Our starting design is a helical minibinder of 91 residues, and its target is YdhL, an Fe-S protein of the DUF1289 family from Comamonadaceae. Every structure and binding effect we discuss is computed rather than measured, and may be mistaken.

Here is the target: MTEQVDKPVELPVASPAPLAARTKQVRVTGAFAADYADIVPSPCVSLCKMNADRSHCIGCYRSIDEIRAWSKADTAERQQIWLQALGRAGLGTNGRPLLPTV

And here is the starting design: SSVKEEIRRNAEELLRIVREYGISPEVIRKIIEYVERVRRLAERLPEGSESARIALEMARDVAENLKKGRLDVLADAPHILMAIVTILEMD

The two are predicted to dock like this:
């Protein structure tokens, strides 16, 4: 049976919740501290698909350029990538919304 | 099926494996295997396309870092492969 293949273009909607949870895990390691000198864990949450306009990942909120740069990035650069991704998601380094939740 | 379609299929399969099983020695071997498959496929992309050039650079970079034992890159590898897919779809 040939189903209707007119899937609505229901790309997975970007959601900050997986990144919020990941941020809390990574915060416990001290990775957001200015004097951190070890490997910054990746923000990847295994939702490795870009949003509809391809500006960022639906899970980790990194842009393609940031994903591309990750392997070559040093500790400070990885922290910057984290901050940019968190900013797109509306989150702080504590994994909580930057805006009040009502 | 085109080279791009084969890259997509391999990238998606690796992502599915990592999501289902997590990171283990067996999955690490799969990550290395699939990254190398995608690198070989990317070598066959048409020259002259900026998308293809970027995709090949990314594929070579992740493969080289895995050969060097960069465990921090290993965790990001499925995401890198899916970014390659996205770049190739942009035309």
């Amino acid at each position: 049976m040939t189903e209707q293949v007119d899937k609505p273009v229901e790309l997975p909607v970007a959601s900050p919740a997986p990144l919020a949870a990941r941020t809390k895990q990574v915060r416990v390691t001290g990775a957001f501290a200015a004097d951190y000198a070890d490997i910054v864990p990746s923000p990847c949450v295994s939702l490795c698909k870009m949003n509809a306009d391809r500006s960022h990942c639906i899970g980790c909120y990194r842009s393609i350029d940031e994903i591309r740069a990750w392997s070559k990035a040093d500790t400070a650069e990885r922290q910057q990538i984290w901050l940019q991704a968190l900013g797109r998601a509306g989150l702080g380094t504590n994994g909580r919304p930057l805006l009040p939740t009502v | 099926s085109s080279v791009k379609e084969e890259i997509r299929r391999n990238a998606e399969e690796l992502l599915r494996i990592v999501r289902e099983y997590g990171i283990s020695p067996e999955v690490i071997r799969k990550i290395i295997e699939y990254v190398e498959r995608v690198r070989r496929l990317a070598e066959r992309l048409p020259e002259g396309s900026e998308s293809a050039r970027i995709a090949l650079e990314m594929a070579r970079d992740v493969a080289e870092n895995l050969k060097k034992g960069r465990l921090d890159v290993l965790a990001d590898a499925p995401h890198i492969l899916m970014a390659i897919v996205t770049i190739l779809e942009m035309d």

The binder's fourth helix supplies much of the interface. Its Asp72 and Asp76 pair with target arginines, His79 sits among target cysteines, and Met82, Thr86 and Ile87 cover a largely nonpolar patch. The third helix lies against target Arg68, Ser71 and Lys72, while the first reaches the loop carrying target Ser46 and Cys48. We compare each candidate with the best design so far, which we call the parent sequence.

## Candidate 1: H79W

We begin with binder His79, which rests against target Cys44, Cys48, Cys57, Cys60 and Ile67. With H79W, the candidate is expected to be a weaker binder. No reliable pose emerges, but tryptophan may be too large for this site.

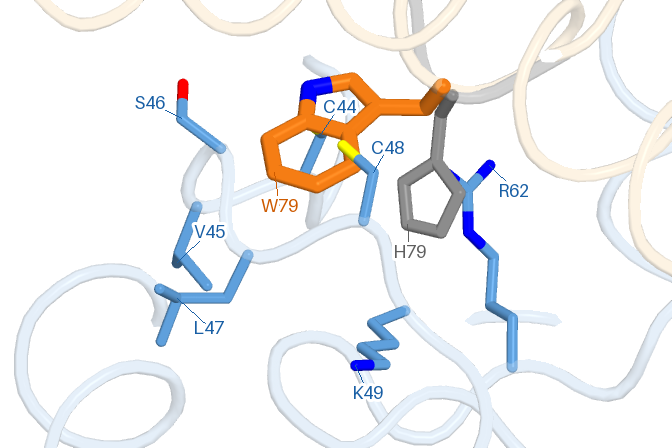
H79W overlaid on the parent's pose near target Cys44, Cys48 and Arg62, with the old side chain gray, the new one orange and target residues blue. The close-ups each come from a single predicted structure, whose polar contacts are dashed; some don't hold up in repeat predictions, and the text doesn't count them.

## Candidate 2: L15N

In the binder's first helix, L15N replaces a leucine touching target Ser46 and Cys48. Predicted binding is about the same, so we keep the parent sequence. Asparagine only grazes Cys48, which suggests that leucine's packing contributes little here.

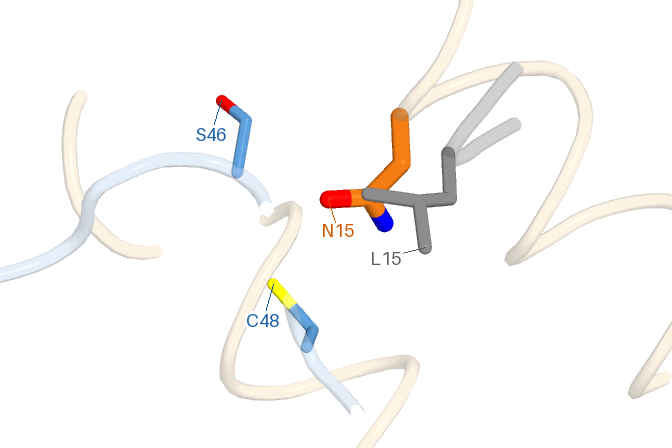
L15N beside target Ser46 and Cys48.

## Candidate 3: D72G

Binder Asp72 lies against target Ile39 and forms a salt bridge with target Arg78. Remove its side chain with D72G, and we expect a weaker binder. The pose is uncertain, though glycine cannot make that charge pair and may also loosen the helix.

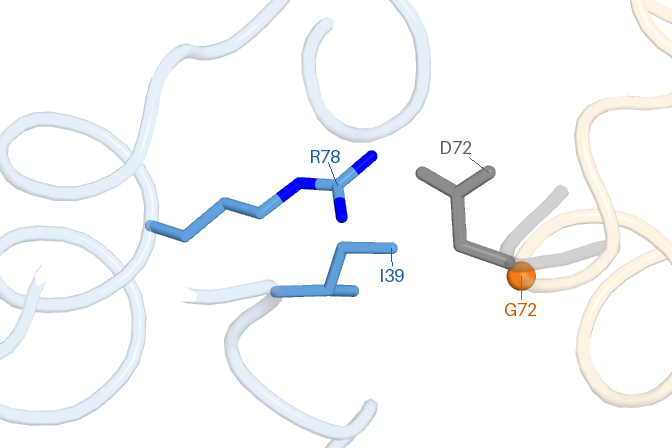
D72G superimposed on the parent's pose, with target Ile39 and Arg78.

## Candidate 4: R19Q/E89W

Now take two replacements together. Arg19 in the binder's first helix touches target Ser46, and Glu89 in the fourth hardly reaches target Arg54. R19Q/E89W is expected to bind about as well as the parent sequence and is not kept. Gln19 retains the contact and hydrogen bonds to the Ser46 backbone, Trp89 stays peripheral, and binder Asp76 gains packing against target Ser42. These additions bring no evident net benefit.

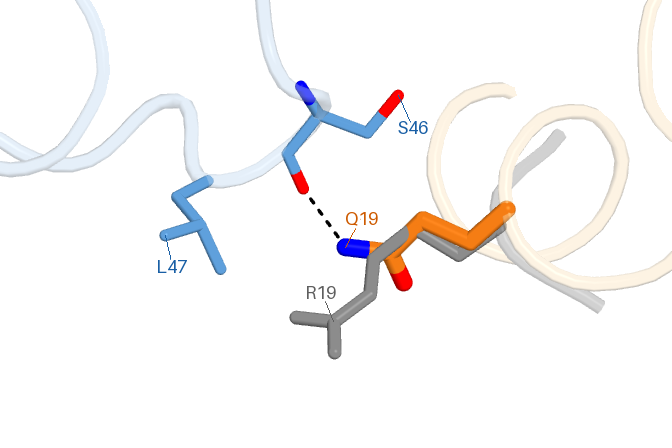
R19Q next to target Ser46 and Leu47.

## Candidate 5: D61H/H79W

D61H/H79W changes the histidine among the target's cysteines along with Asp61, which hydrogen bonds from the binder's third helix to target Ser71. A much weaker binder is expected, with no dependable pose. The drop exceeds that for H79W alone, so disturbing the Ser71 bond may add to the cost.

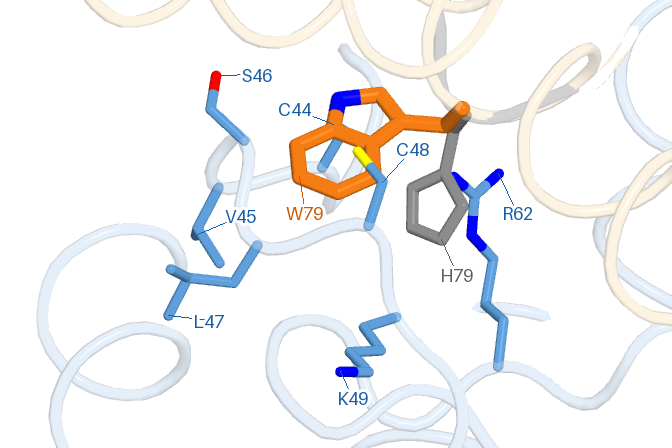
H79W placed on the parent's pose, near target Cys44, Cys48 and Arg62.

## Candidate 6: I54L/E57Q

On the binder's third helix, Ile54 leans on target Arg68, while Glu57 forms salt bridges with target Arg68 and Lys72. I54L/E57Q is expected to be a much weaker binder, and it cannot be placed reliably. Losing a negative charge beside two basic residues is a plausible cause, but we cannot separate that from the change in shape at 54.

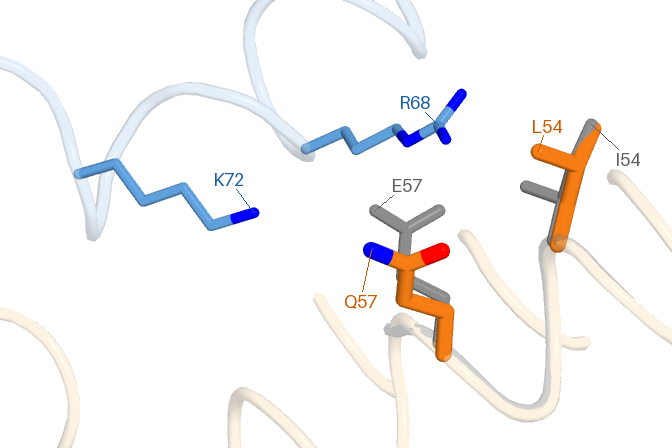
I54L/E57Q overlaid on the parent's pose beside target Arg68 and Lys72.

## Candidate 7: R19L/I54W

R19L/I54W alters binder Arg19, which touches target Ser46, and binder Ile54, which touches target Arg68. The prediction is a weaker binder whose placement is unclear. Tryptophan might crowd Arg68, or leucine might suit the polar loop poorly.

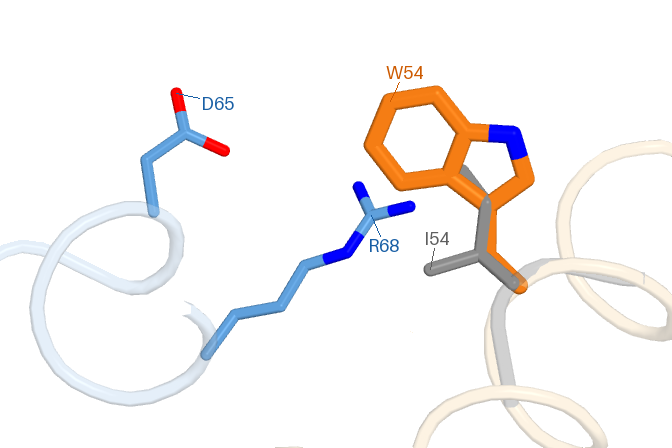
I54W superimposed on the parent's pose near target Asp65 and Arg68.

## Candidate 8: H79F

We return to binder His79, among the target's cysteines and Ile67, with H79F. This candidate is expected to be a far weaker binder, and it has no trustworthy pose. Both larger aromatics have now fared poorly, suggesting that the site disfavors bulky rings or needs histidine's polarity.

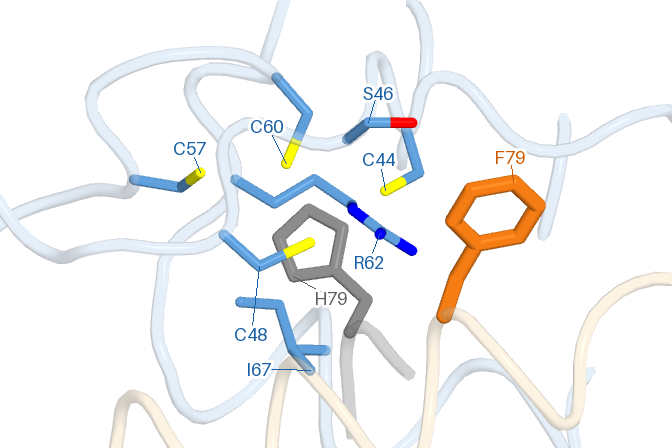
H79F with target Cys44, Cys48, Cys57, Cys60 and Ile67.

## Candidate 9: H79Q

H79Q puts glutamine at that same binder position, where histidine meets the cysteines and Ile67. We expect a much stronger binder, and this becomes the parent sequence. Gln79 packs against target Cys44, Cys48 and Ile67 but no longer Cys57 or Cys60, and binder Asp61 gains a salt bridge with target Lys72. A slim, flexible, polar side chain probably fits here more easily than a rigid ring.

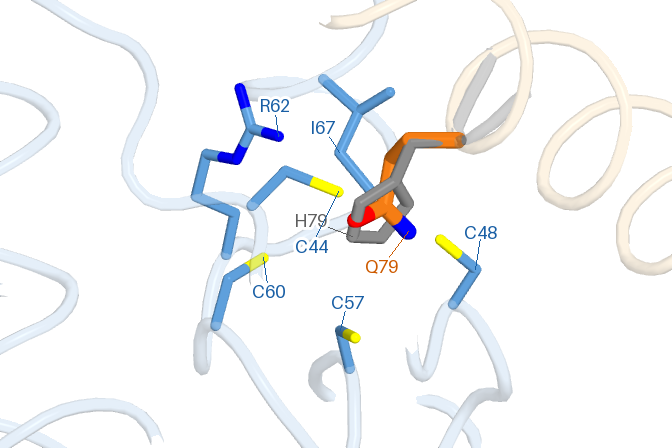
H79Q with target Cys44, Cys48, Cys57, Cys60 and Ile67.

## Candidate 10: M58E/D76E

Binder Met58 lies against target Arg68. Binder Asp76 hydrogen bonds to Ser42, pairs with Arg62 and touches Trp70, all on the target. With M58E/D76E, a much weaker binder is expected, and the pose is unresolved. The longer acid at 76 could upset a closely fitted polar network, although the replacement at 58 could also account for the loss.

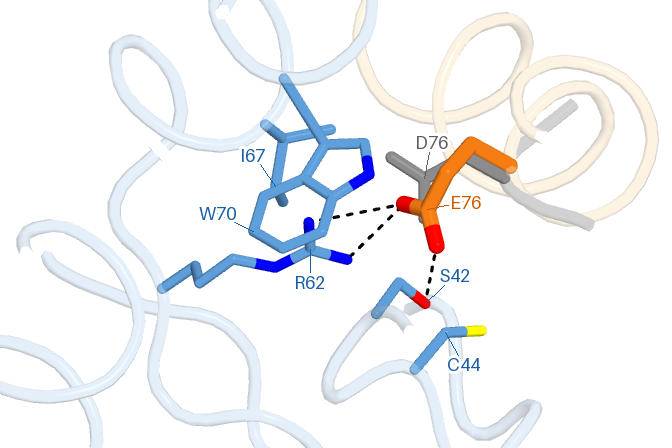
D76E near target Ser42, Arg62 and Trp70.

## Candidate 11: L15Y

What about L15Y, where the binder's leucine meets target Ser46 and Cys48? It is expected to be a far weaker binder. Tyrosine contacts target Leu47, Cys48 and Lys49, while binder Arg19 loses a hydrogen bond it makes to the Ser46 backbone in the current parent sequence. Since the smaller asparagine is tolerated, the likely problem is bulk shifting the helix against this loop.

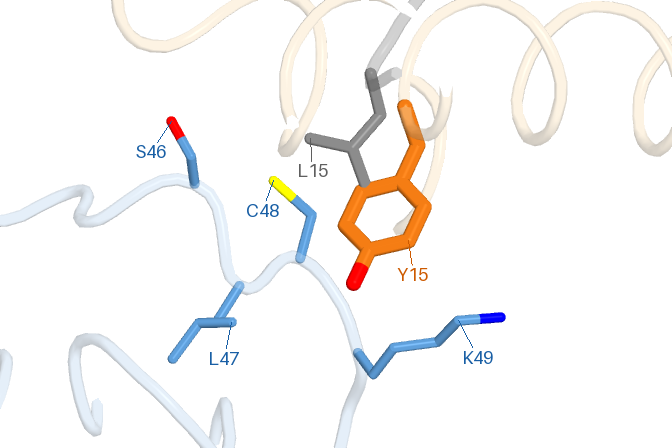
L15Y alongside target Ser46, Leu47, Cys48 and Lys49.

## Candidate 12: R19L

Here R19L comes alone, replacing the binder arginine that touches target Ser46 and bonds to its backbone. The expected result is a weaker binder. Leucine still touches Ser46, but its side chain cannot hydrogen bond, which probably explains the difference.

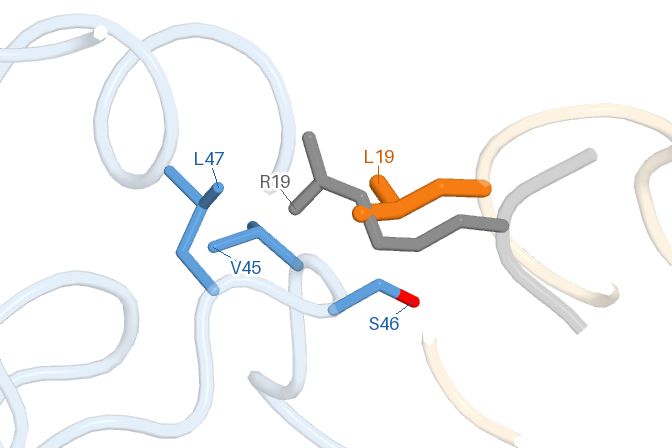
R19L beside target Val45, Ser46 and Leu47.

## Candidate 13: M58E

M58E also gets its own test, changing the third-helix methionine that rests on target Arg68. This candidate is expected to be a much weaker binder. Glu58 keeps the contact and forms a salt bridge with Arg68, but binder Glu57 loses its own. The neighboring acids seem to compete for one partner, so the binder gives up a nonpolar side chain without gaining an extra pair.

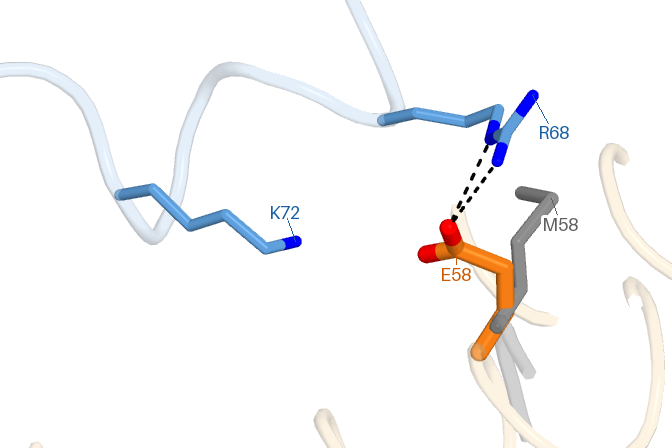
M58E with target Arg68 and Lys72.

## Candidate 14: R19Q/I32P

R19Q/I32P changes the binder arginine bonded to target Ser46 and a second-helix isoleucine with no lasting target contact. We expect a stronger binder, and both replacements enter the parent sequence. Gln19 preserves the backbone hydrogen bond, while Pro32 stays off the interface. Glutamine may hold that bond with less loss of freedom, or proline may reshape its helix. Neither is tested alone, and R19Q/E89W makes little difference, so the credit remains open.

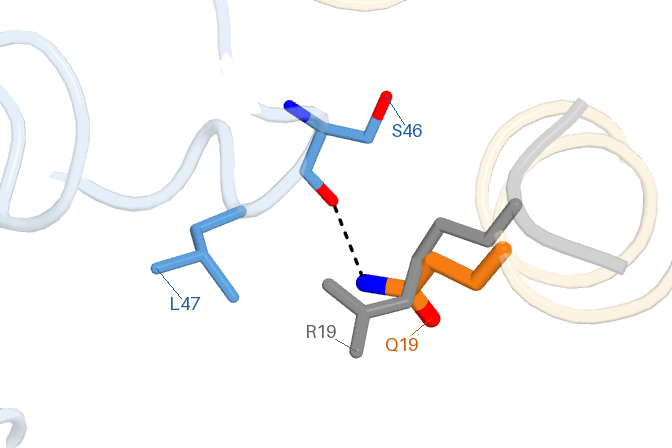
R19Q near target Ser46 and Leu47.

## Candidate 15: M82G

Met82, on the binder's fourth helix, covers target Cys48. After M82G, a far weaker binder is expected. Glycine scarcely reaches Cys48, binder Leu15 loses its packing against target Ser46, and binder Arg53 comes near the similarly charged target Arg68. Lost nonpolar packing and a less stable helix are both plausible causes.

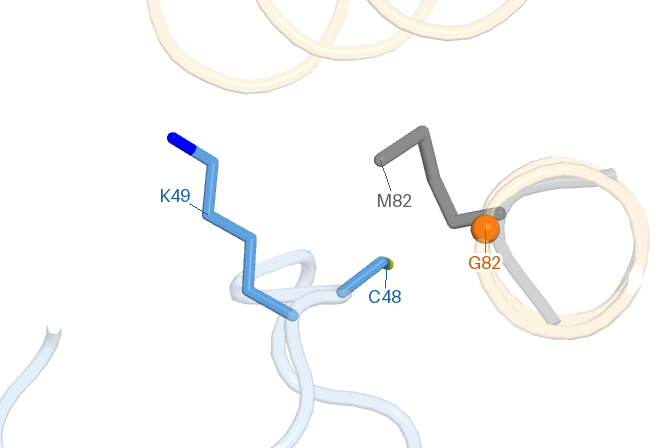
M82G beside target Cys48 and Lys49.

## Candidate 16: A52V

A52V enlarges an alanine in the binder's third helix that makes no consistent target contact. Expected binding is essentially unchanged, and alanine stays. Valine also fails to engage the target, probably explaining the indifference.

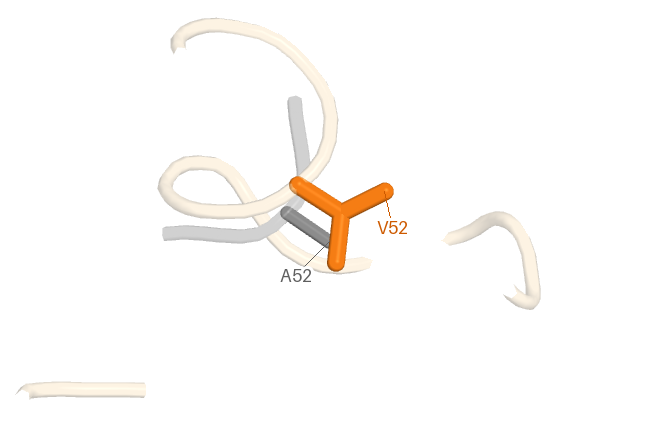
A52V, with no target residue close enough to draw.

## Candidate 17: V3L

Near the start of the binder's first helix, V3L changes another residue outside the interface. We expect a comparable binder, so the parent sequence stands. Leucine stays clear of the target too, and this conservative swap presumably disturbs little.

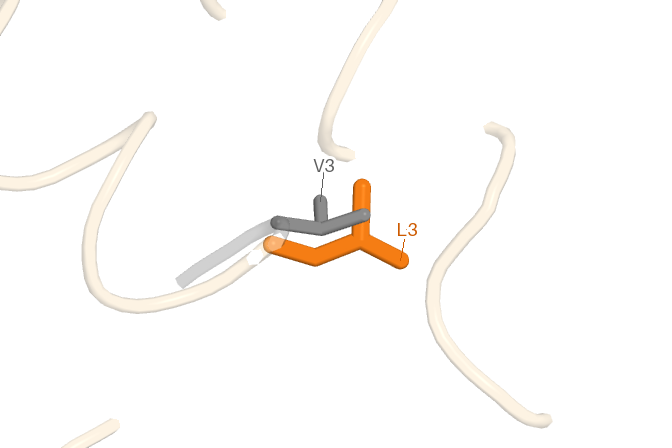
V3L, with no target residue near enough to show.

## Candidate 18: I23F

Binder Ile23 sits in a loop without a persistent target contact. I23F is expected to give a stronger binder, and we carry it forward. Phenylalanine just brushes target Ser46, which hardly explains the gain. It may help settle the binder's own loop.

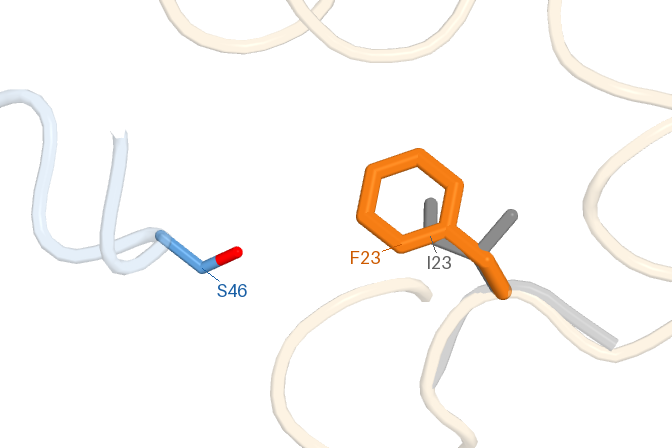
I23F near target Ser46.

## Candidate 19: D72W

D72W replaces the binder aspartate that touches target Ile39 and pairs with target Arg78. The candidate is expected to be a much weaker binder and is set aside. Tryptophan lies against target Ile39 and Ser71, but the salt bridge disappears. Binder Arg70 loses its bond to the Ser71 backbone, and binder Gln19 its packing against target Ser46. Binder Glu57 gains a bridge to target Lys72 and Arg70 no longer sits near the like-charged Arg78, apparently without compensating. Together with D72G, this suggests that the acid matters.

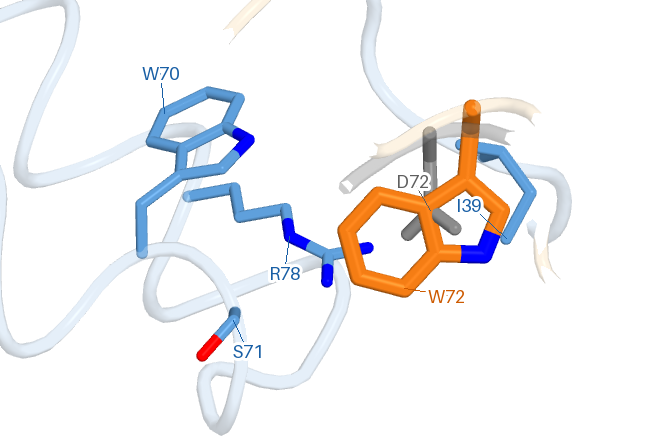
D72W with target Ile39, Trp70, Ser71 and Arg78.

## What the predictions favor

The best design overall is candidate 18, which carries R19Q/I23F/I32P/H79Q and is expected to be a much stronger binder than the starting design.

Here is its sequence: SSVKEEIRRNAEELLRIVQEYGFSPEVIRKIPEYVERVRRLAERLPEGSESARIALEMARDVAENLKKGRLDVLADAPQILMAIVTILEMD

Its interface is modelled with confidence, and binder Gln19 and Gln79 hydrogen bond to the backbones of target Ser46 and Cys48, respectively.

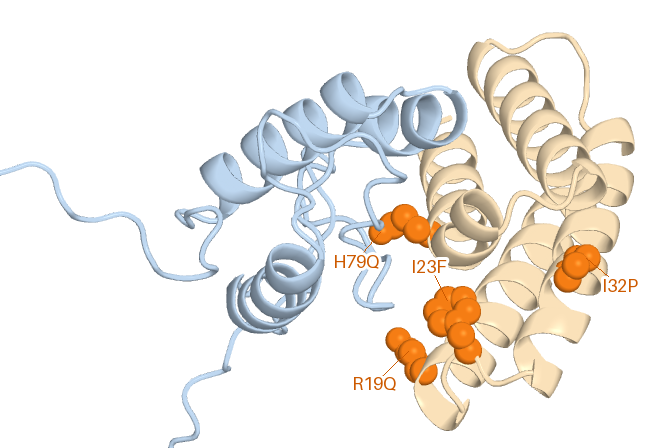
The whole final complex, with the target pale blue, the binder pale orange and the R19Q/I23F/I32P/H79Q side chains as orange spheres.

So what does this target want? Along its cysteine-rich loop, the predictions favor polar side chains that can reach the backbone: above all glutamine at binder position 79, and a hydrogen bond donor at 19. They also favor methionine at 82 over target Cys48, and phenylalanine at 23 for less obvious reasons. The contribution of Pro32 remains unresolved.

Around the target's arginines, they favor keeping well-placed acids beside nonpolar packing. The clearest cases are binder Asp72 facing target Arg78 and binder Met58 against target Arg68. Binder Ile54, Glu57 and Asp76 also look worth keeping, though that evidence comes only from paired replacements. The predictions argue against large aromatics at 15, 72 and 79, glycine at 72 or 82, leucine at 19, and a competing acid at 58.